Interviewer: How does a binder cover exposed aromatic rings while also accommodating the charged and polar groups around them? That is the problem at this site on a Bacteroidota protein containing a type I restriction enzyme R protein N-terminal domain.

The target is: MQPLNYPSYPFRFKNRENKIYIFDVIRKKFVVLQPEEWVRQHVVHNLISDKNYPKAHINVEKQLLINNLKKRYDVVVFNPNGSIQILVECKSPDIKIDQVVFDQIARYNLLLKAKYLMVTNGLDHFFCSMDFERERYSFLTDIPAYSPG

The starting 75-residue minibinder is: MTEEEKEELERLKRKLEFIKNYLKSLGDLAPDMEKVDEAFEPLYEIEDPKEFKKKLEEAYKKIRELQEEKEKELQ

Predicted starting complex, target first:
């Protein structure tokens, strides 16, 4: 897999039947290694190792309800009270992050009310905080580190 | 400047272009784009990614102020 714009992490790999698998520390299982999964696993490790988010708050490929429709998100970080702190959209590294990608996650976030948004293809990272009263994003250089409270 | 630093700077500059395009796409809610361009222009000459990121934070603060100014005008 190509190097990403992230630190190196201690990934676990398994080679089986001509496929490479990567261990997902949140779902506690090996999953097929694909380009988007490579990005998703880097995001997970970044949140845990570099931002100190507890594993118990992090969900991967979480299905959420939006107006009674089910939608699956790449990574979701919850607050202890069950509200969403960070909502993450991962793309394969060969996909450019554009306005359409950003608008889609932002539109749904008006209902999900995540405090922070991250959109990344592993090379370009976009971080925002939400102002729900004005339906406006403030761009950030990074997601804040975990702060209990 | 290492190849890694060159690549990081290119990604940061692409981010500036993305942000300008997003702000412009807001139509009547778009901030004064001439002032946005002025806030971003000094960043294009920065050759240290750490300095770029520091100045980018300052630019983001300015952009938020410009967005607030536009919102007050529209009431």
């Amino acid at each position: 897999m190509q190097p990403l714009n992230y630190p190196s992490y201690p990934f676990r790999f398994k080679n089986r039947e001509n496929k490479i698998y990567i261990f997902d520390v949140i779902r506690k299982k090996f999953v097929v290694l694909q380009p988007e999964e490579w990005v998703r696993q880097h995001v997970v490790h970044n949140l845990i190792s570099d931002k100190n988010y507890p594993k118990a708050h992090i969900n991967v490929e979480k299905q959420l309800l939006i107006n009674n429709l089910k939608k699956r998100y790449d990574v979701v970080v919850f607050n202890p009270n069950g509200s969403i702190q960070i909502l993450v959209e991962c793309k394969s590294p060969d996909i450019k992050i554009d306005q359409v990608v950003f608008d889609q996650i932002a539109r749904y976030n008006l209902l999900l009310k995540a405090k922070y948004l991250m959109v990344t293809n592993g090379l370009d990272h976009f971080f925002c905080s939400m102002d729900f009263e004005r339906e406006r994003y403030s761009f950030l250089t990074d997601i804040p580190a975990y702060s209990p409270g | 400047m290492t190849e890694e630093e060159k690549e990081e700077l290119e990604r940061l500059k692409r981010k500036l272009e993305f942000i300008k395009n997003y702000l412009k796409s807001l139509g009547d809610l778009a901030p004064d784009m001439e002032k946005v361009d002025e806030a971003f222009e000094p960043l294009y000459e920065i050759e240290d990614p750490k300095e770029f990121k520091k100045k980018l934070e300052e630019a983001y603060k300015k952009i938020r102020e410009l967005q607030e100014e536009k919102e007050k005008e529209l009431q």

Designer: Its first and third helices face the site. All structures and binding effects here are predictions from computer-modelled interfaces, not measurements. Each candidate is compared with the parent sequence, meaning the best design so far.

Interviewer: Would p.Tyr60Asp be worth keeping for binding?

Designer: No, predicted binding declines. Tyr60, on the binder's third helix, rests against target Phe139, Leu140 and Thr141. The aspartate candidate cannot be placed reliably, but a short, charged side chain is probably a poor cover for that largely nonpolar stretch.

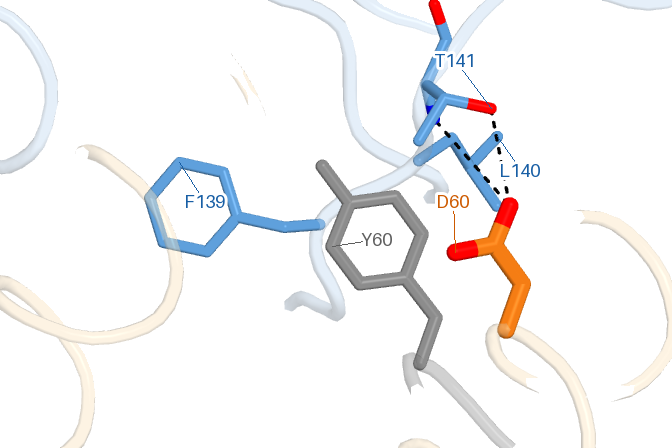
The p.Tyr60Asp change, with the old side chain gray, the new one orange, and target Phe139, Leu140 and Thr141 blue. Only one of the repeated predictions is pictured each time, with dashes for its possible hydrogen bonds; the text counts only contacts that most of the models share.

Interviewer: Is p.Arg11Asn worse at binding than the parent sequence?

Designer: Yes, it is predicted to be worse. From the binder's first helix, Arg11 touches target Asn5, Leu123 and Asp124 and hydrogen-bonds to the Leu123 backbone. Asparagine's contacts are uncertain, though it may lack the necessary reach.

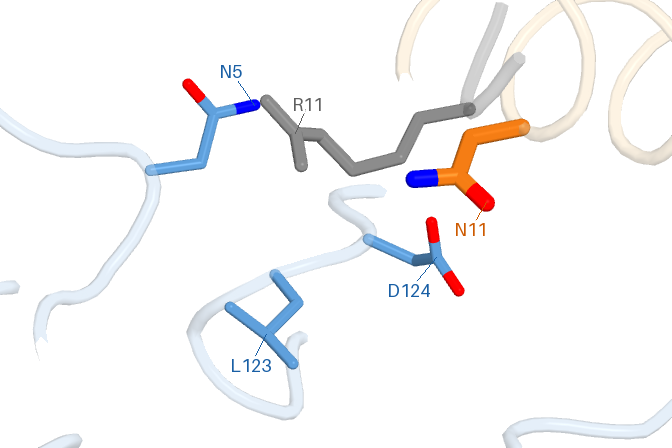
The p.Arg11Asn change beside target Asn5, Leu123 and Asp124.

Interviewer: Is p.Asn21Leu likely to make the binder stickier?

Designer: No, it is expected to be less sticky. Binder Asn21, also on the first helix, only grazes target Gln99. No dependable arrangement emerges for leucine; perhaps a small polar group makes a better neighbour for that glutamine.

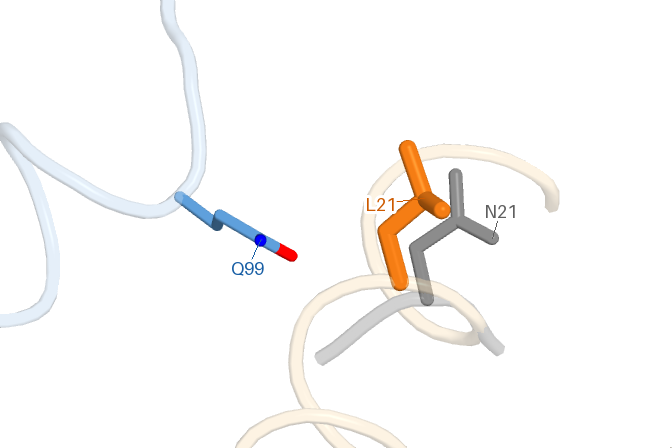
The p.Asn21Leu change beside target Gln99.

Interviewer: Would ordering p.Gln67Glu give me a better binder?

Designer: No, a predicted equivalent, so the parent sequence stays. Binder Gln67, on the third helix, lies against target Arg136. Glutamate merely brushes Arg136 and Ser138, forming no salt bridge. Meanwhile, binder Tyr22 trades contact with target Gln99 for a hydrogen bond to the target's Tyr137 backbone.

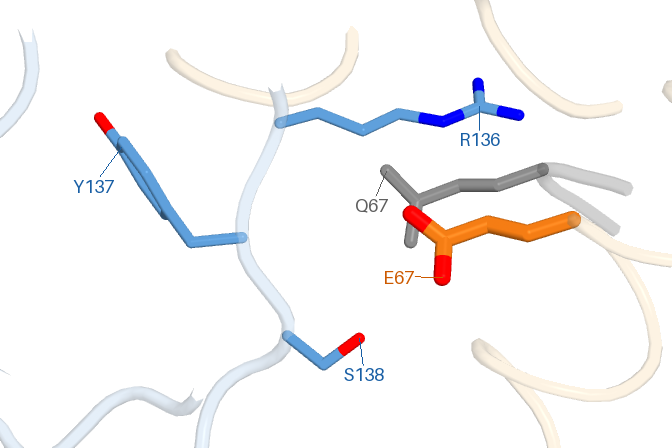
The p.Gln67Glu change with target Arg136, Tyr137 and Ser138.

Interviewer: After p.Glu57Leu, does the binder attach better?

Designer: No, it is modelled to attach less well. Glu57, on the binder's third helix, touches and hydrogen-bonds to target Thr141. Leucine's side chain cannot make that bond, a plausible cause, although its placement is unresolved.

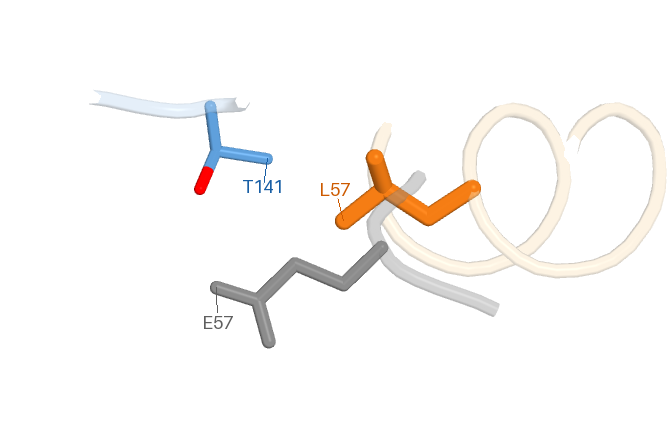
The p.Glu57Leu change beside target Thr141.

Interviewer: Would p.Lys15Thr be a gain or a loss?

Designer: A predicted loss. Lys15, on the binder's first helix, lies against target Phe126 and hydrogen-bonds to the target's His125 backbone. The candidate has no trustworthy model, but threonine is presumably too short to do both jobs.

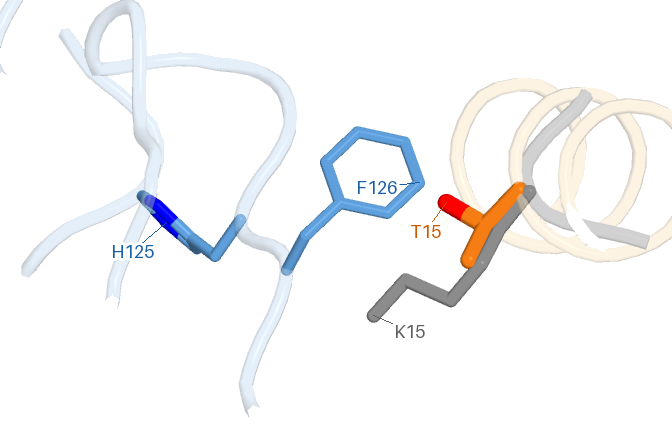
The p.Lys15Thr change laid onto the earlier design's pose, with target His125 and Phe126.

Interviewer: If p.Arg64Tyr were adopted, would it be worth keeping?

Designer: Not especially; computed binding barely changes, and it is set aside. Binder Arg64, on the third helix, skims target Arg136 and Ser138, while tyrosine skims only Ser138. Binder Tyr22 also loses contact with target Gln99. These contacts seem to contribute little here.

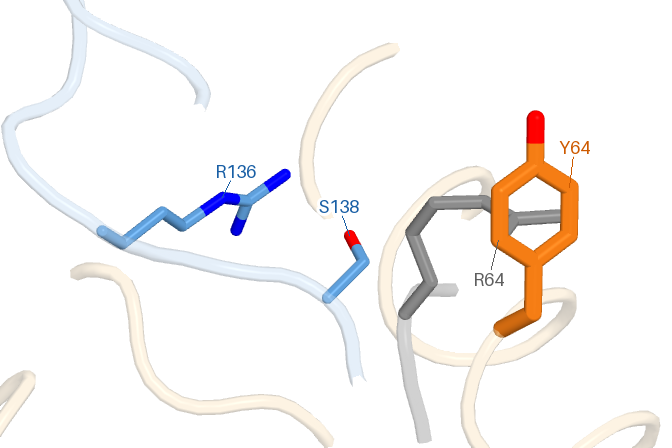
The p.Arg64Tyr change with target Arg136 and Ser138.

Interviewer: Does p.Arg11Phe bind worse than the parent sequence?

Designer: Yes, according to the prediction. Its contacts cannot be assigned, but phenylalanine offers neither arginine's hydrogen bond to the target's Leu123 backbone nor a positive charge near target Asp124. Bulk alone appears insufficient.

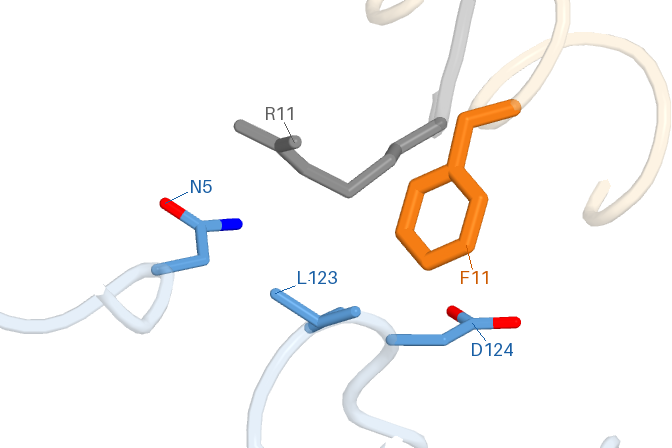
The p.Arg11Phe change beside target Asn5, Leu123 and Asp124.

Interviewer: Is p.Ile19Lys likely to make it stickier?

Designer: No, the prediction is less sticky. Ile19, on the binder's first helix, sits against target Phe139. Where lysine would settle is unclear, but shielding its charge from water at this nonpolar contact is probably costly.

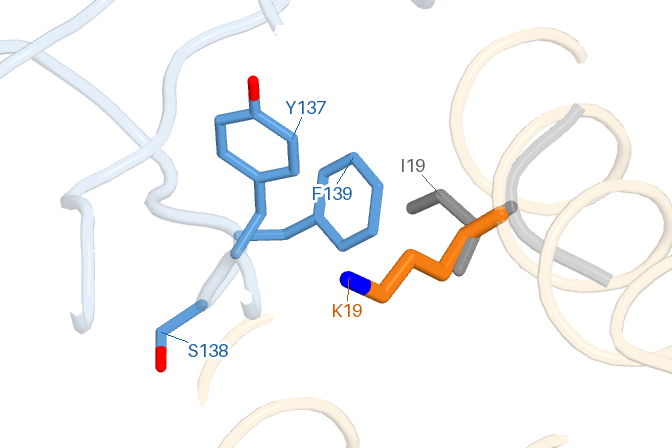
The p.Ile19Lys change laid onto the earlier design's pose, with target Tyr137, Ser138 and Phe139.

Interviewer: Would I get a better binder by ordering p.Leu29Glu?

Designer: Yes, it is predicted to be better, and it becomes the parent sequence. Binder position 29 lies in a loop, where neither residue keeps steady contact with the target. Elsewhere, binder Tyr22 loses contact with target Gln99. The contacts do not explain this gain.

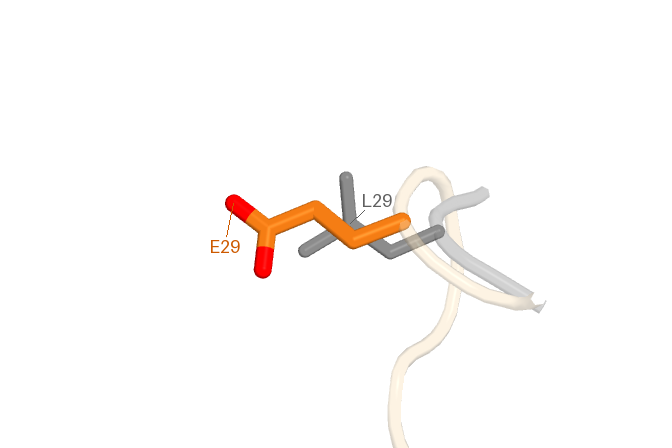
The p.Leu29Glu change, with no target residue close enough to draw.

Interviewer: With Glu29 in place, does the binder attach better after p.Phe18Asp?

Designer: No, it is predicted to attach far less well. Phe18, on the binder's first helix, nestles among target Asp98, Gln99, Phe102, Phe126 and Phe139. Aspartate yields no reliable complex; it would plausibly bury a charge among aromatic rings and repel Asp98.

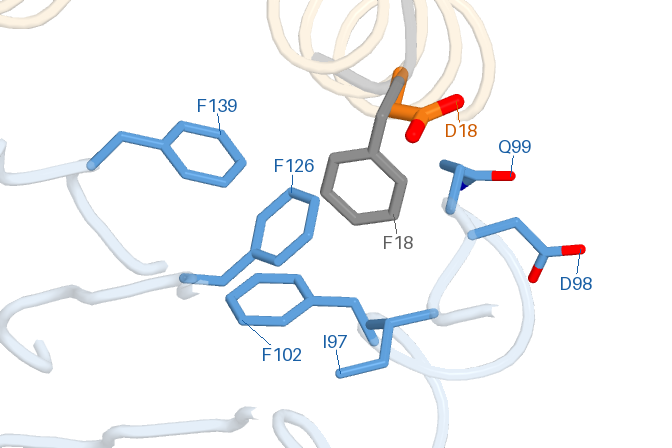
The p.Phe18Asp change among target Asp98, Gln99, Phe102, Phe126 and Phe139.

Interviewer: Is p.Arg64Pro a gain or a loss?

Designer: A large predicted loss, with no clear bound arrangement. Binder Arg64 has only glancing contact with target Arg136 and Ser138, and tyrosine is tolerated there. The likelier trouble is proline itself, which lacks a backbone amide hydrogen and could disrupt the third helix.

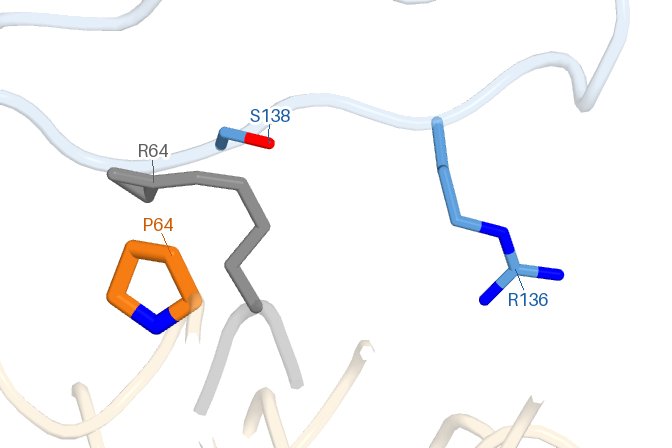
The p.Arg64Pro change with target Arg136 and Ser138.

Interviewer: Would p.Arg11Phe be worth keeping in this parent sequence?

Designer: No, predicted binding declines sharply. Here binder Arg11 rests on target Leu123 and Asp124 without the backbone hydrogen bond, so that bond cannot be the whole explanation. Phenylalanine's position is uncertain, but arginine's charge and flexibility may both matter.

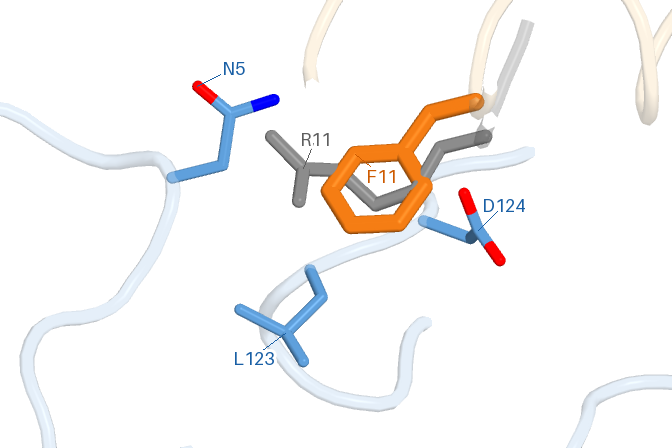
The p.Arg11Phe change with target Asn5, Leu123 and Asp124.

Interviewer: Is the p.Arg11Leu candidate worse at binding?

Designer: Yes, it is computed to be worse. Leucine might suit target Leu123, but it cannot complement the acidic Asp124, which arginine also touches. Without a dependable structure, that remains an inference.

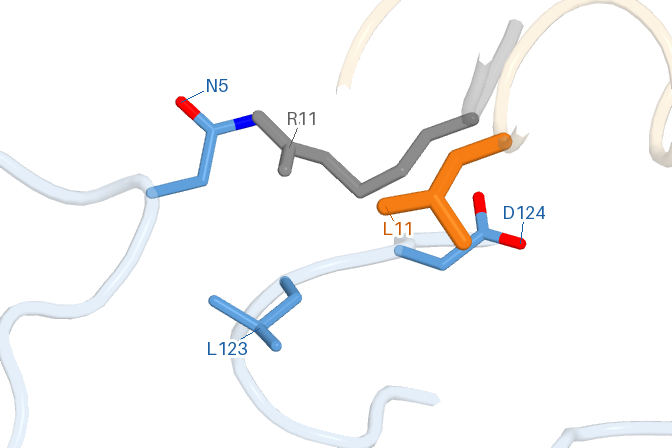
The p.Arg11Leu change beside target Asn5, Leu123 and Asp124.

Interviewer: Should p.Tyr60Gln make the binder stickier?

Designer: No, it is expected to be less sticky. Tyrosine covers target Phe139, Leu140 and Thr141, whereas glutamine finds no convincing placement. Since neutral glutamine and charged aspartate both fall short, loss of the broad ring is the likely common cause.

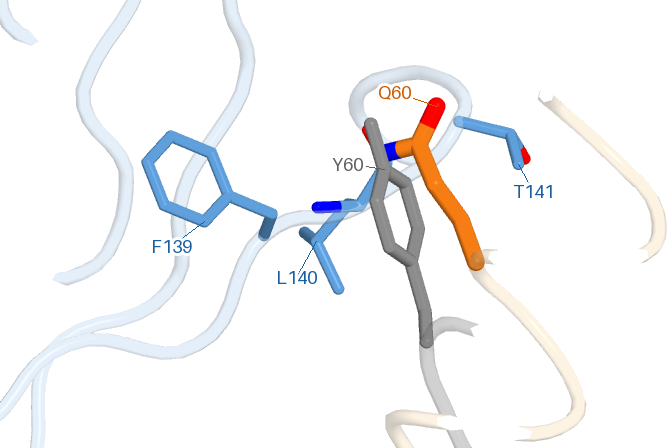
The p.Tyr60Gln change with target Phe139, Leu140 and Thr141.

Interviewer: Would ordering p.Asn21Tyr improve on what I have?

Designer: No, the prediction is a far worse binder. Asparagine's faint contact with target Gln99 hardly explains so large a drop, and tyrosine's contacts are unknown. Taken with leucine, it suggests that larger, more hydrophobic residues fit poorly here.

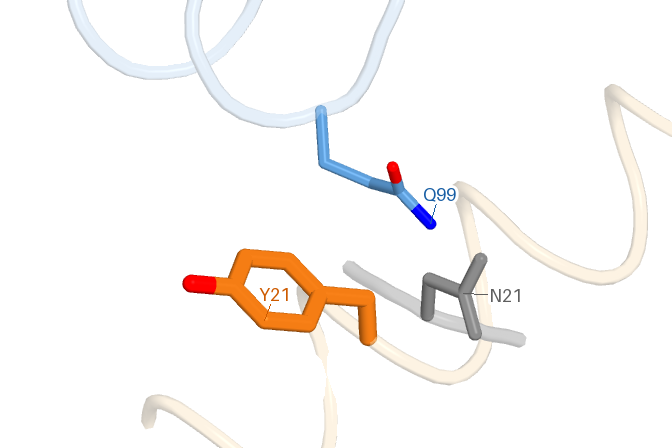
The p.Asn21Tyr change beside target Gln99.

Interviewer: Does the binder attach better after p.Ile19Val?

Designer: Yes, it is modelled to attach better, so Val19 joins Glu29 in the parent sequence. Both isoleucine and valine touch target Phe139, so the contacts show no clear cause. Valine, one carbon smaller and still nonpolar, may simply fit more comfortably.

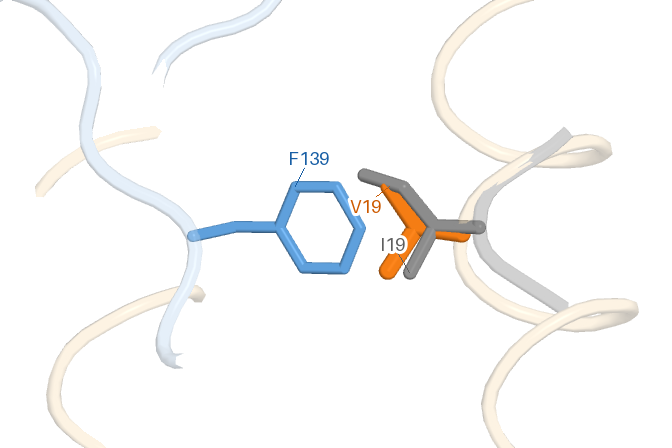
The p.Ile19Val change beside target Phe139.

Interviewer: On that background, is p.Arg11Leu a gain or a loss?

Designer: A predicted loss. Leucine still touches target Leu123 and Asp124 but gives up the salt bridge that arginine now makes with Asp124. Binder Arg14 and Lys15 gain bridges to that aspartate, while binder Gln67 loses contact with target Arg136. The substitute bridges apparently do not compensate.

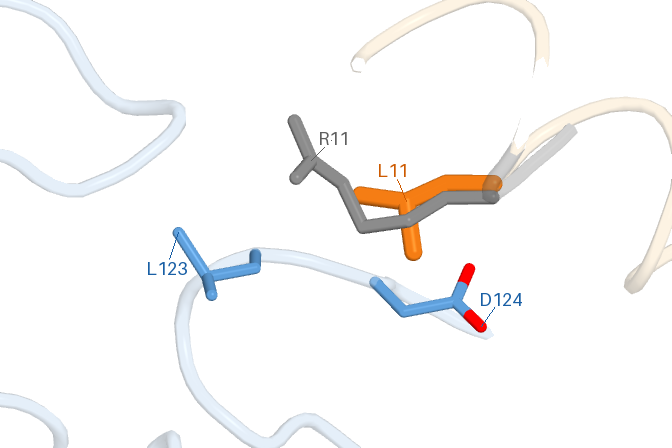
The p.Arg11Leu change with target Leu123 and Asp124.

Interviewer: If p.Phe18Ile were adopted, would it be worth keeping?

Designer: Yes, predicted binding improves greatly, and it is kept. Isoleucine gives up target Phe139 but retains Asp98, Gln99, Phe102 and Phe126, and its backbone hydrogen-bonds to Gln99. Binder Asn21 replaces binder Ser25 as another hydrogen-bond partner for that glutamine. Binder Arg14 gains contact with target Lys96, and binder Lys15 a salt bridge to target Asp124. A smaller hydrophobic residue may let the helix seat better.

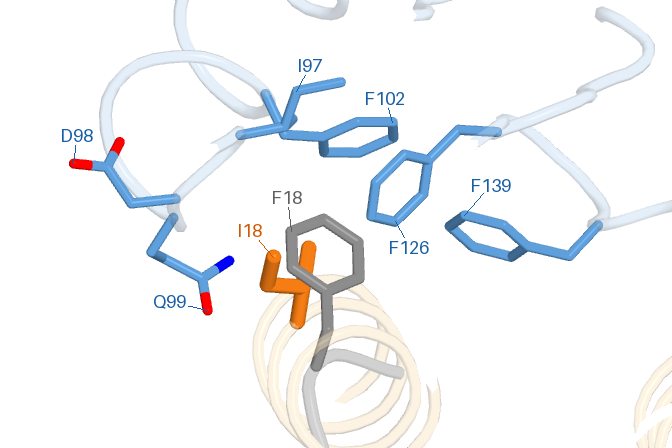
The p.Phe18Ile change among target Asp98, Gln99, Phe102, Phe126 and Phe139.

Interviewer: Which design is best overall?

Designer: The one combining p.Leu29Glu, p.Ile19Val and p.Phe18Ile. Its interface is confidently modelled, and it is predicted to bind far better than the starting design.

Its sequence is: MTEEEKEELERLKRKLEIVKNYLKSLGDEAPDMEKVDEAFEPLYEIEDPKEFKKKLEEAYKKIRELQEEKEKELQ

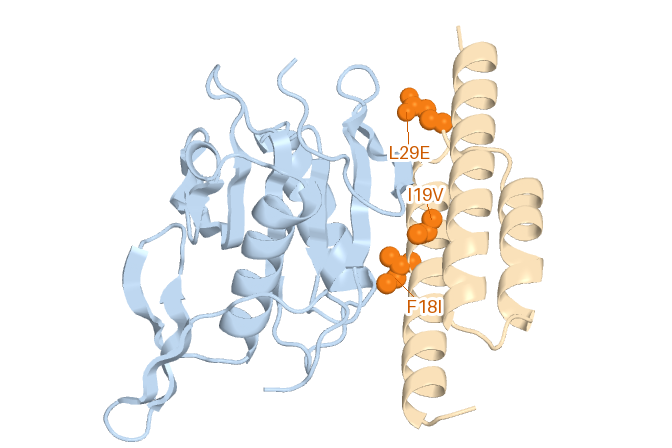
The whole final complex, with the target pale blue, the binder pale orange, and side chains that differ from the start as orange spheres.

Interviewer: What does this target want from a binder?

Designer: On the first helix, the predictions favor compact hydrophobic residues facing the target's phenylalanines: Ile18 against Phe102 and Phe126, and Val19 against Phe139. Beside them, they favor long, positive side chains at binder positions 11 and 15, near target Asp124, and a small polar asparagine at 21 for target Gln99. Glutamate is preferred to leucine at loop position 29, for no evident contact reason.

On the third helix, they favor an aromatic ring at 60 over target Phe139, Leu140 and Thr141, and glutamate over leucine at 57. In the final model, binder Arg64 and Gln67 hydrogen-bond to the target's backbone, though each tolerates a replacement in the starting design. Binder Glu71 forms salt bridges with target Arg134 and Arg136, but no candidate tests its importance.

The predictions argue against charge at binder positions 18 and 19, shorter or uncharged replacements at 11 and 15, bulky hydrophobic residues at 21, losing the ring at 60, and proline within the helix at 64.